# Side-chain changes in a nanobody against a halobacterial KH domain protein

The target is a KH domain-containing protein from Halobacteria, and the sequence used may represent just one domain of it.

Target sequence: MTKEPIEVLDDLANQVADEFEAYRQPDEFKDVSLVIENSDEERPTLIVHVDREDAESLADRIEEFLREHGARTERERHSATDVRVLATVD

Its site spanned a helix bearing Ile6 and Asp10, a neighbouring loop, and strands bearing Ile36, Glu37, Glu76 and Arg84. The binder was a nanobody, which initially met the helix with CDR1, the loop with CDR2 and the strands largely with CDR3.

Starting nanobody: QVQLVESGGALVQPGGSLRLSCAASGFIFRYPTMRWYRQAPGKEREWVAGMNNGDDSTSYEDSVKGRFTISRDDARNTVYLQMNSLKPEDTAVYYCNVEGRFDYWGQGTQVTVSS

The two are predicted to dock like this:
């Protein structure tokens, strides 16, 4: 039975959370946070929000991890320290 | 569509309690970091509490530690803010926030603590 894209992204989200746990330690905000957006109008997308001084460097590592696990990635830069990695699967 | 809806704000006496709710749709709720902010009249919006996904770790602004508790119910796609020992300085509009592709905010719910 073939997994649906949303189920694959759910698995990936757990894997990203485990792999980058060190960047998710408590303070006022977590430096790496995750959401899967699943609206009627767009394909399911895993969003990895990176909010820290070295955002671009960390985003590079996250995209590499996601691509190694079968996702296509895009990056949206909100600021020098606020980057959103967008991941989709077929 | 991604949507956040706050509820539970009310008028309450000092020392009282309230439970705020933030219902979410358009995303898988258990993953996002959920945050509560508040904005008192004439002031900037300030962070109050946050809960990270996955491990349910939480953090709180110093003035609410020990009085406020954030929690979540993944089956209902809802996050809660339990507010105890309320003080007049807690009077504000309370907003929930999720940072996904964009920064998502609800409409806010008014909490008024007054005799």
């Amino acid at each position: 039975m073939t997994k649906e894209p949303i189920e694959v992204l759910d698995d990936l989200a757990n894997q990203v959370a485990d792999e980058f746990e060190a960047y998710r330690q408590p303070d006022e905000f977590k430096d790496v946070s995750l959401v899967i957006e699943n609206s009627d109008e767009e394909r399911p997308t895993l969003i990895v929000h990176v909010d820290r001084e070295d955002a671009e460097s960390l985003a590079d590592r996250i995209e590499e991890f996601l691509r190694e696990h079968g996702a296509r990635t895009e990056r949206e830069r909100h600021s020098a320290t606020d980057v959103r990695v967008l991941a989709t699967v077929d | 569509q991604v949507q956040l809806v706050e509820s539970g704000g009310a008028l309450v006496q000092p020392g009282g309690s309230l439970r705020l709710s933030c219902a979410a749709s358009g995303f898988i709720f258990r993953y996002p970091t959920m945050r509560w902010y508040r904005q008192a009249p004439g002031k900037e919006r300030e962070w109050v509490a946050g809960m990270n996904n996955g491990d349910d770790s939480t953090s709180y602004e110093d003035s609410v530690k020990g009085r406020f508790t954030i929690s979540r119910d993944d089956a209902r796609n809802t996050v809660y803010l339990q507010m105890n020992s309320l003080k007049p300085e807690d009077t504000a509009v309370y907003y929930c926030n999720v940072e996904g592709r964009f920064d998502y905010w609800g409409q806010g719910t008014q909490v008024t603590v007054s005799s």

Numbering is sequential along each chain and follows no antibody scheme. All structures and effects were computed, and none was measured in an experiment. Each variant was made from, and compared with, the best design so far, called the template.

## Phe102→Arg

The predicted effect of Phe102→Arg in CDR3 was neutral. Phenylalanine had only grazed the target, whereas arginine formed a salt bridge with its Glu76. That acid already paired with the binder's Arg101, so another positive charge may have added little. The template stayed as it was.

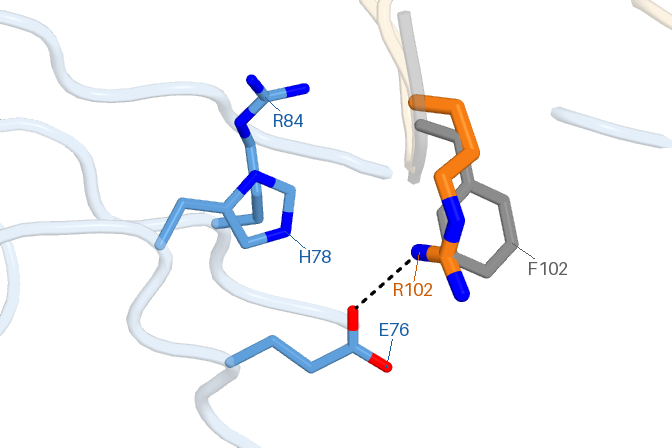
Phe102→Arg near the target's Glu76, His78 and Arg84, with the old side chain gray, the new one orange and target residues blue. Dashes in these pictures mark polar contacts in a single prediction; the discussion ignores those that don't recur across predictions.

## Ile28→Met and Asn52→Trp

Together, Ile28→Met in CDR1 and Asn52→Trp in CDR2 had a positive predicted effect. Methionine kept isoleucine's contact with the target's Ile6 and its backbone hydrogen bond to Ile36, and also packed against Asp10 and Ile36. Tryptophan lay against the target's Arg24, whereas asparagine had touched Lys30. Either larger side chain could have improved the fit. Both were carried into the new template.

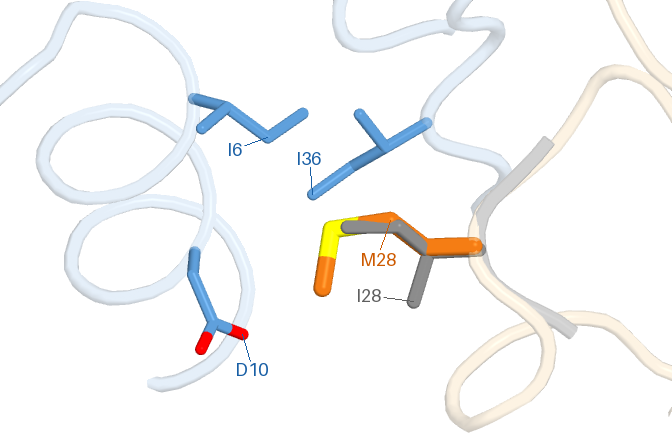
Ile28→Met beside the target's Ile6, Asp10 and Ile36.

## Arg101→Tyr

Arg101→Tyr in CDR3 was strongly negative in the predictions. Arginine had rested on the target's Ile47 and Leu86 while forming a salt bridge with Glu76. Tyrosine hydrogen-bonded to Glu76 but lacked the charge and missed Ile47, suggesting that this spot suited a long cation. The binder's Tyr31 also lost its hold on the target's Asp10.

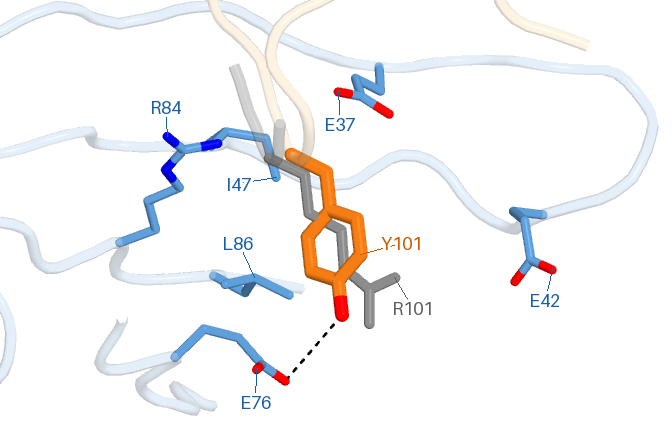
Arg101→Tyr among the target's Ile47, Glu76 and Leu86.

## Thr33→Arg and Tyr104→His

Combining Thr33→Arg in CDR1 with Tyr104→His in CDR3 gave a negative predicted effect. Unlike threonine, which made little contact, arginine reached the target's loop and formed a salt bridge with Asp51. Histidine preserved tyrosine's hydrogen bond to the target's Glu37 but not its packing. The pose shifted and the binder's Tyr31 left the target's Asp10, perhaps outweighing the new contacts.

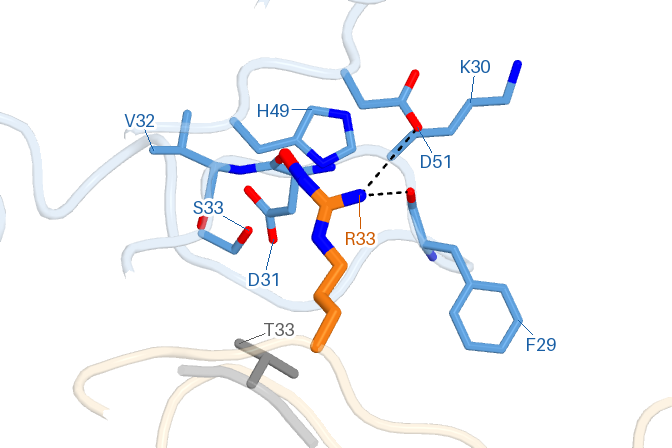
Thr33→Arg near the target's Phe29, Asp31, Ser33 and Asp51.

## Thr33→Ala

On its own, Thr33→Ala had a negative predicted effect. Threonine had only brushed the target's Ser33 and Leu34, and alanine brushed just Leu34. Meanwhile the binder's Trp52 moved from the target's Arg24 to Lys30. Such faint local contacts did not explain the result, although threonine may have helped shape the binding surface.

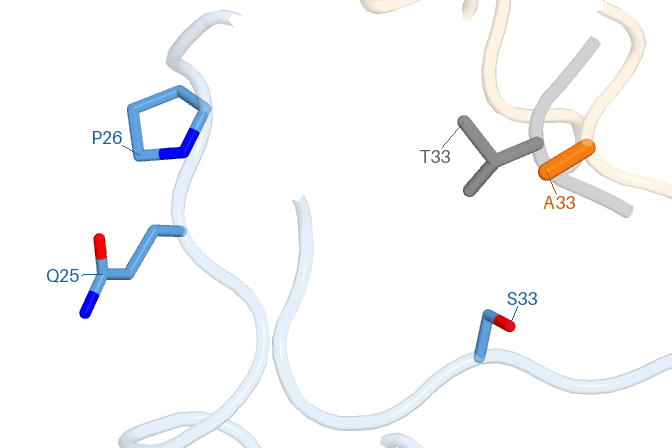
Thr33→Ala near the target's Gln25, Pro26 and Ser33.

## Met28→Ile and Thr33→Gly

The predicted effect was negative when Met28→Ile was paired with Thr33→Gly. Isoleucine still touched the target's Ile6 and Ile36 but not Asp10, and glycine, like threonine, hardly met the target. The binder's Tyr31 lost its hydrogen bonds to the target's Asp10. Shorter reach at position 28 or a looser backbone at 33 could have been responsible.

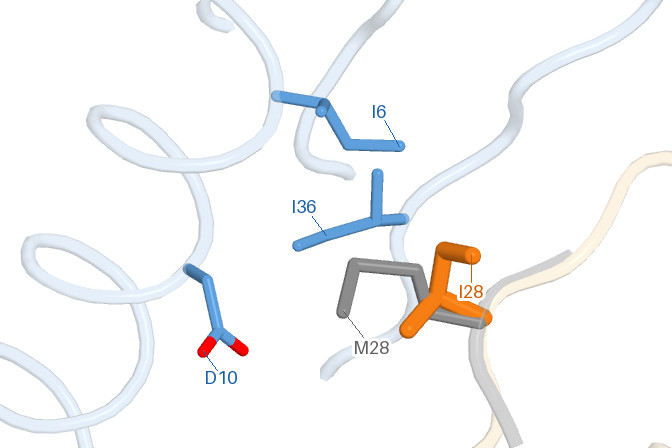
Met28→Ile beside the target's Ile6, Asp10 and Ile36.

## Thr33→Tyr and Arg101→Gly

Thr33→Tyr with Arg101→Gly produced a strongly negative predicted effect. The complex could not be modelled reliably, leaving the new contacts unknown. Glycine necessarily removed the side chain that had reached the target's Ile47, Glu76 and Leu86, while tyrosine added bulk to CDR1. Their contributions could not be separated.

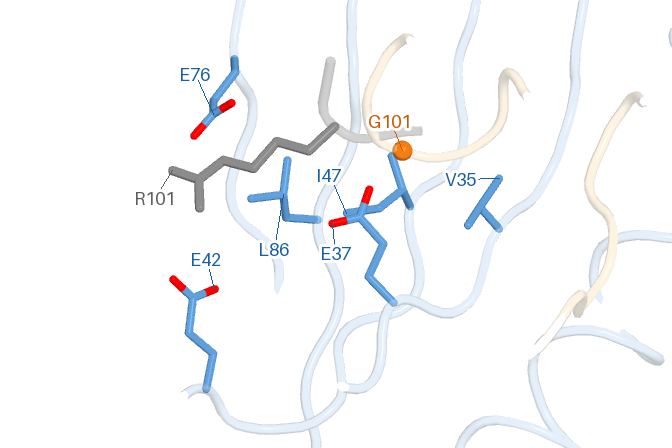
Arg101→Gly overlaid on the template's pose, near the target's Ile47, Glu76 and Leu86.

## Phe27→His and Tyr31→Phe

For the CDR1 pair Phe27→His and Tyr31→Phe, the predicted effect was large and negative. Position 27 traded packing on the target's Val35 for contact with Asn38. Tyr31 had hydrogen-bonded to the target's Asp10 and nestled against Ala13, Leu34 and Ile36; phenylalanine, lacking the hydroxyl, scarcely touched that surface. The binder's Met28 also lost its backbone bond to the target's Ile36, suggesting a broader loosening of CDR1.

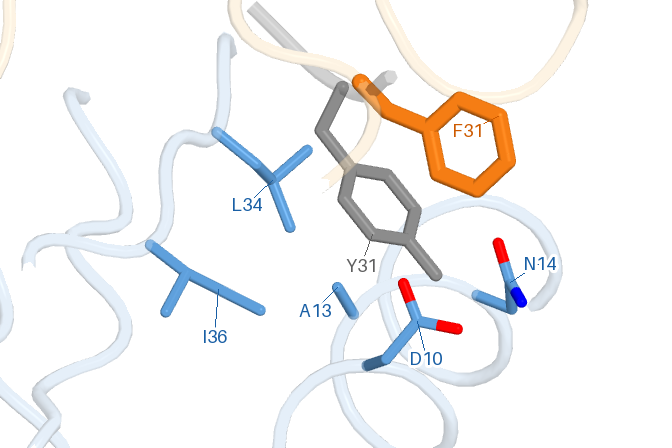
Tyr31→Phe near the target's Asp10, Asn14 and Leu34.

## Gly100→Phe and Tyr104→Arg

The CDR3 changes Gly100→Phe and Tyr104→Arg were strongly negative in their joint predicted effect. No dependable pose emerged. In the template, the Gly100 backbone had hydrogen-bonded to the target's Arg84, and Tyr104 had lain against Glu37. A ring in place of glycine may have crowded the target's strands, though losing tyrosine could also have mattered.

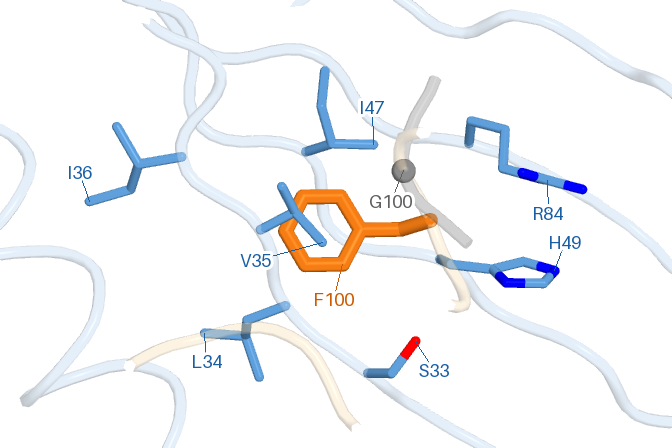
Gly100→Phe overlaid on the template's pose, near the target's Val35, Ile47, His49 and Arg84.

## Arg35→Leu and Phe102→Val

A negative predicted effect followed Arg35→Leu in CDR1 with Phe102→Val in CDR3. Arginine had skirted the target's Glu28 and Lys30, whereas leucine packed on Phe29. Valine, like phenylalanine, made only glancing contact. The neighbouring binder residue Arg101 lost its packing on the target's Ile47, a possible cost that neither change could be singled out for.

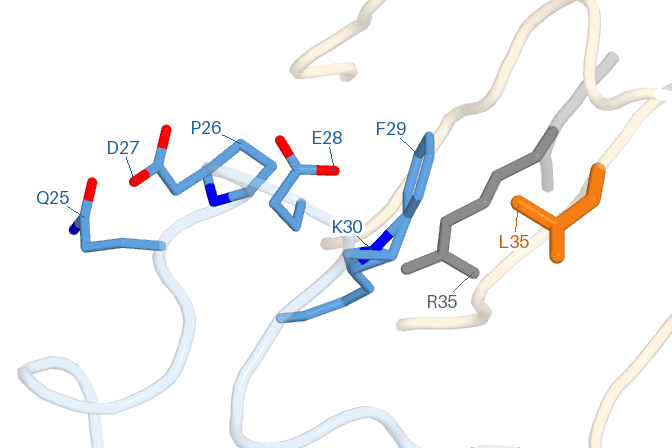
Arg35→Leu beside the target's Glu28, Phe29 and Lys30.

## Asp103→Tyr

Asp103→Tyr in CDR3 came out negative in the predictions. Aspartate's salt bridge with the target's Arg84 gave way to a hydrogen bond from tyrosine to Asp82. The pose shifted, and the binder's Tyr31 parted from the target's Asp10. The charge pair had probably helped position the nanobody.

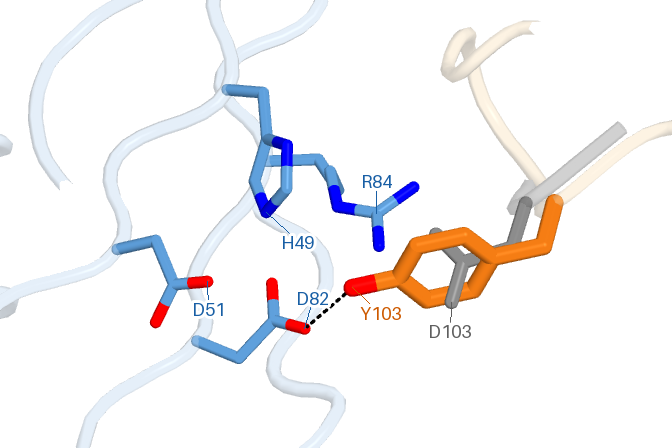
Asp103→Tyr near the target's Asp82 and Arg84.

## Phe27→Arg

The predicted effect of Phe27→Arg alone was strongly negative. Arginine abandoned phenylalanine's packing on the target's Val35 and formed salt bridges with Glu37 and Glu42. CDR1 rearranged: the binder's Gly26 lost its backbone bond to the target's Asn38, and Met28 switched its own from Ile36 to Asn38. The new charge pairs apparently could not make up for the lost packing and displaced backbone.

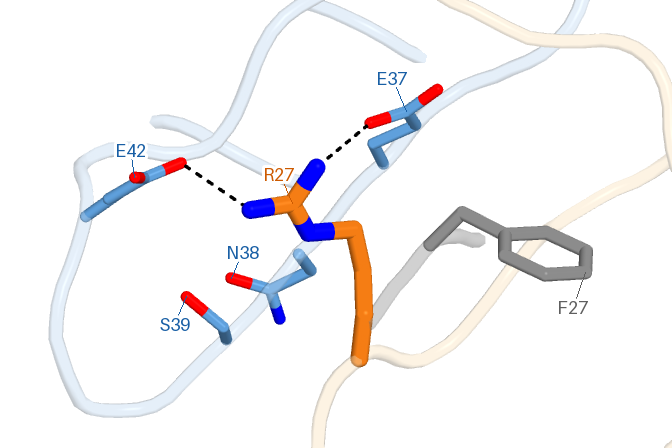
Phe27→Arg near the target's Glu37, Asn38 and Glu42, with the old binder overlaid on the new pose.

## Ser59→Val and Gly100→Leu

Ser59→Val in CDR2 and Gly100→Leu in CDR3 together had a large negative predicted effect. The placement of the nanobody became uncertain. Serine had made only light contact with the target's Pro26 and Asp27, while glycine had sat close enough to bond to Arg84 through its backbone. Crowding at position 100 was again plausible, but was never tested alone.

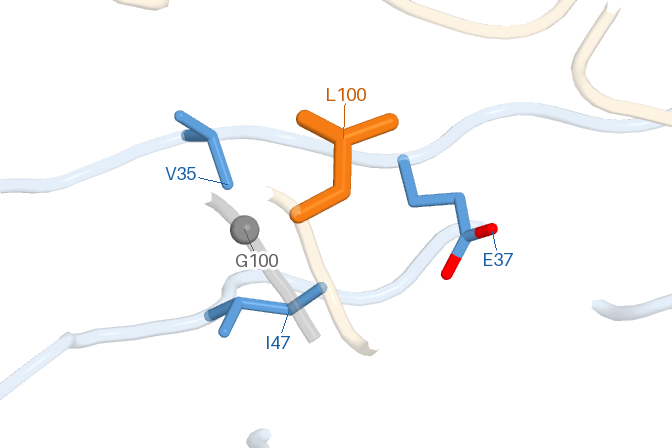
Gly100→Leu near the target's Val35, Glu37 and Ile47.

## Tyr31→Arg

With Tyr31→Arg, the predicted effect was negative. Arginine formed a salt bridge with the target's Asp10 and a hydrogen bond to Asn14, but gave up tyrosine's packing on Ala13, Leu34 and Ile36. This patch seemed to need both a ring and a hydrogen-bond donor, which tyrosine alone among the residues tried could supply.

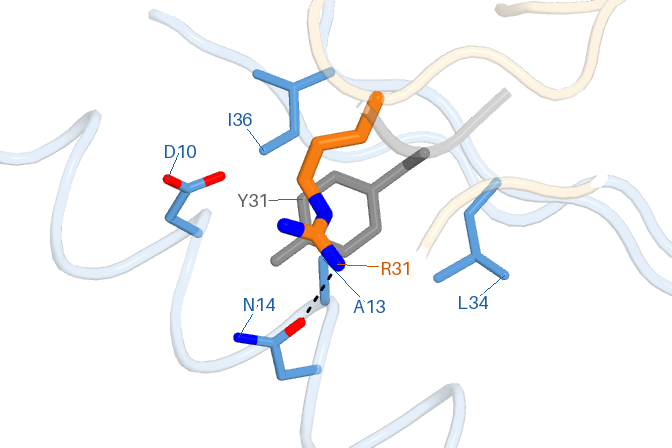
Tyr31→Arg among the target's Asp10, Ala13, Asn14, Leu34 and Ile36.

## Glu99→Arg

Reversing a CDR3 charge through Glu99→Arg had a negative predicted effect. Arginine still packed on the target's His49 and gained a salt bridge with Asp51, but lost glutamate's hydrogen bond to His49. With the target's Lys30 and Arg84 nearby, an acid was probably the better match.

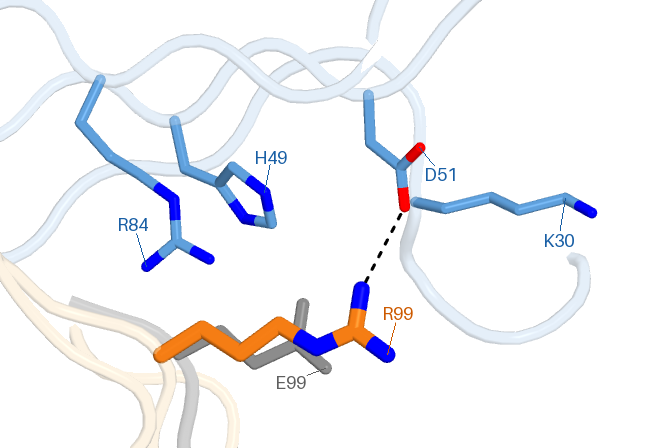
Glu99→Arg near the target's Lys30, His49, Asp51 and Arg84.

## Arg30→Tyr and Phe102→Ile

The predictions assigned a strongly negative effect to Arg30→Tyr in CDR1 with Phe102→Ile in CDR3. They offered no trustworthy arrangement of the complex. Tyrosine could not reproduce arginine's salt bridge with the target's Asp10. Phe102 had made little contact, but its replacement by a branched residue might also have disturbed CDR3.

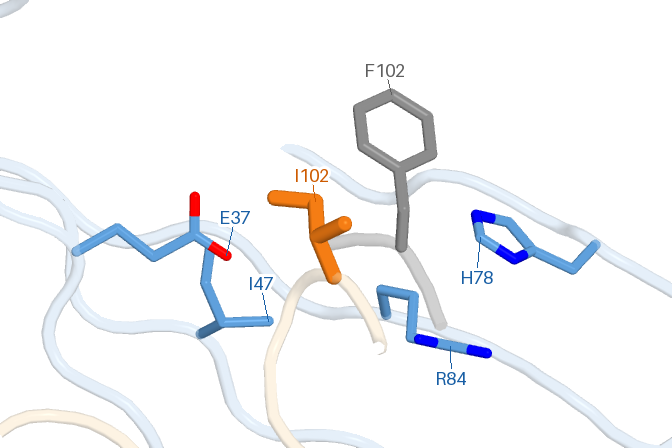
Phe102→Ile overlaid on the template's pose, near the target's Glu37, His78 and Arg84.

## Trp52→Arg

Trp52→Arg in CDR2 had a positive predicted effect. Like tryptophan, arginine packed against the target's Arg24, but it also hydrogen-bonded to that residue's backbone and formed a salt bridge with Glu21. The binder's Ser57 gained contact with the target's Pro26. These gains apparently outweighed having two positive charges close together, and the variant became the template.

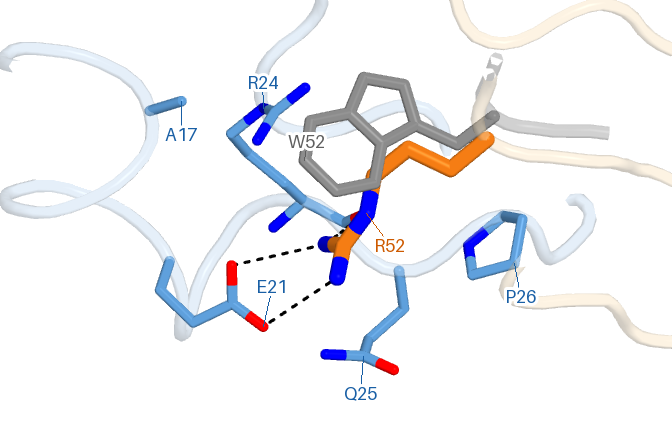
Trp52→Arg beside the target's Glu21, Arg24 and Pro26.

## Met28→Thr and Arg101→Lys

Made together, Met28→Thr and Arg101→Lys were predicted to have a strongly negative effect. Threonine kept contact with the target's Ile6 and hydrogen-bonded to Asn38, but lost methionine's packing on Asp10 and Ile36 and the backbone bond to Ile36. Lysine retained the salt bridge with the target's Glu76 but missed Ile47. The binder's Tyr31 also lost its hydrogen bonds to the target's Asp10. Either change may have contributed, and the template was kept.

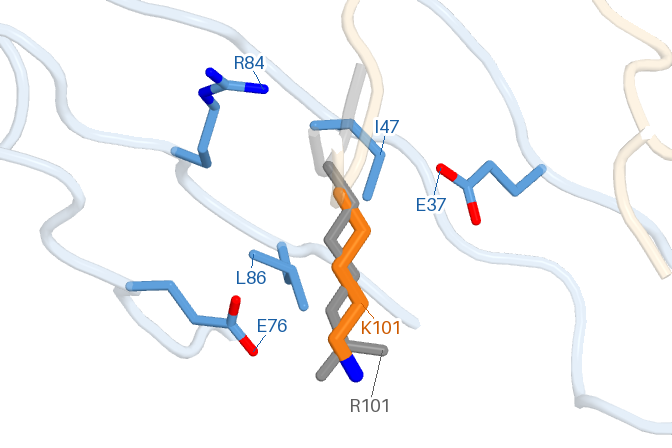
Arg101→Lys among the target's Ile47, Glu76 and Leu86.

## The final design

The best design carried Ile28→Met and Asn52→Arg, the latter reached by way of tryptophan. Its predicted interface was far better than that of the start and was modelled with confidence.

Final nanobody: QVQLVESGGALVQPGGSLRLSCAASGFMFRYPTMRWYRQAPGKEREWVAGMRNGDDSTSYEDSVKGRFTISRDDARNTVYLQMNSLKPEDTAVYYCNVEGRFDYWGQGTQVTVSS

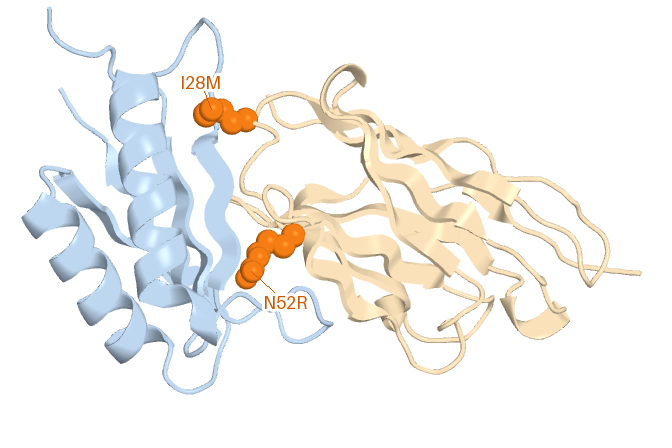
The final complex, with the target pale blue, the binder pale orange and the side chains changed from the start as orange spheres.

## What this target wants from a binder

In CDR1, the predictions favored phenylalanine at position 27 on the target's Val35, and tyrosine at 31 to cover Ala13, Leu34 and Ile36 while hydrogen-bonding to Asp10. They also favored keeping the backbone at 26 and 28 paired with the target's Asn38 and Ile36. The best design had a long, flexible methionine at 28 and an arginine at 30 facing the target's Asp10, though neither was tested in isolation. Threonine at 33 was preferred to alanine despite its modest contacts.

In CDR2, the predictions favored arginine at 52, reaching the target's Glu21. In CDR3, they favored arginine at 101, lying across the target's Ile47 and Leu86 to meet Glu76, and acids at 99 and 103 near its Lys30, His49 and Arg84. Glycine at 100 and tyrosine at 104 looked worth keeping, on evidence from paired changes only.

The predictions argued against bulk at position 100, against removing those acids, and against trading packed CDR1 rings for charges. A new salt bridge with this acidic target was often not enough: it accompanied an improvement only where the existing packing and backbone pairing also survived.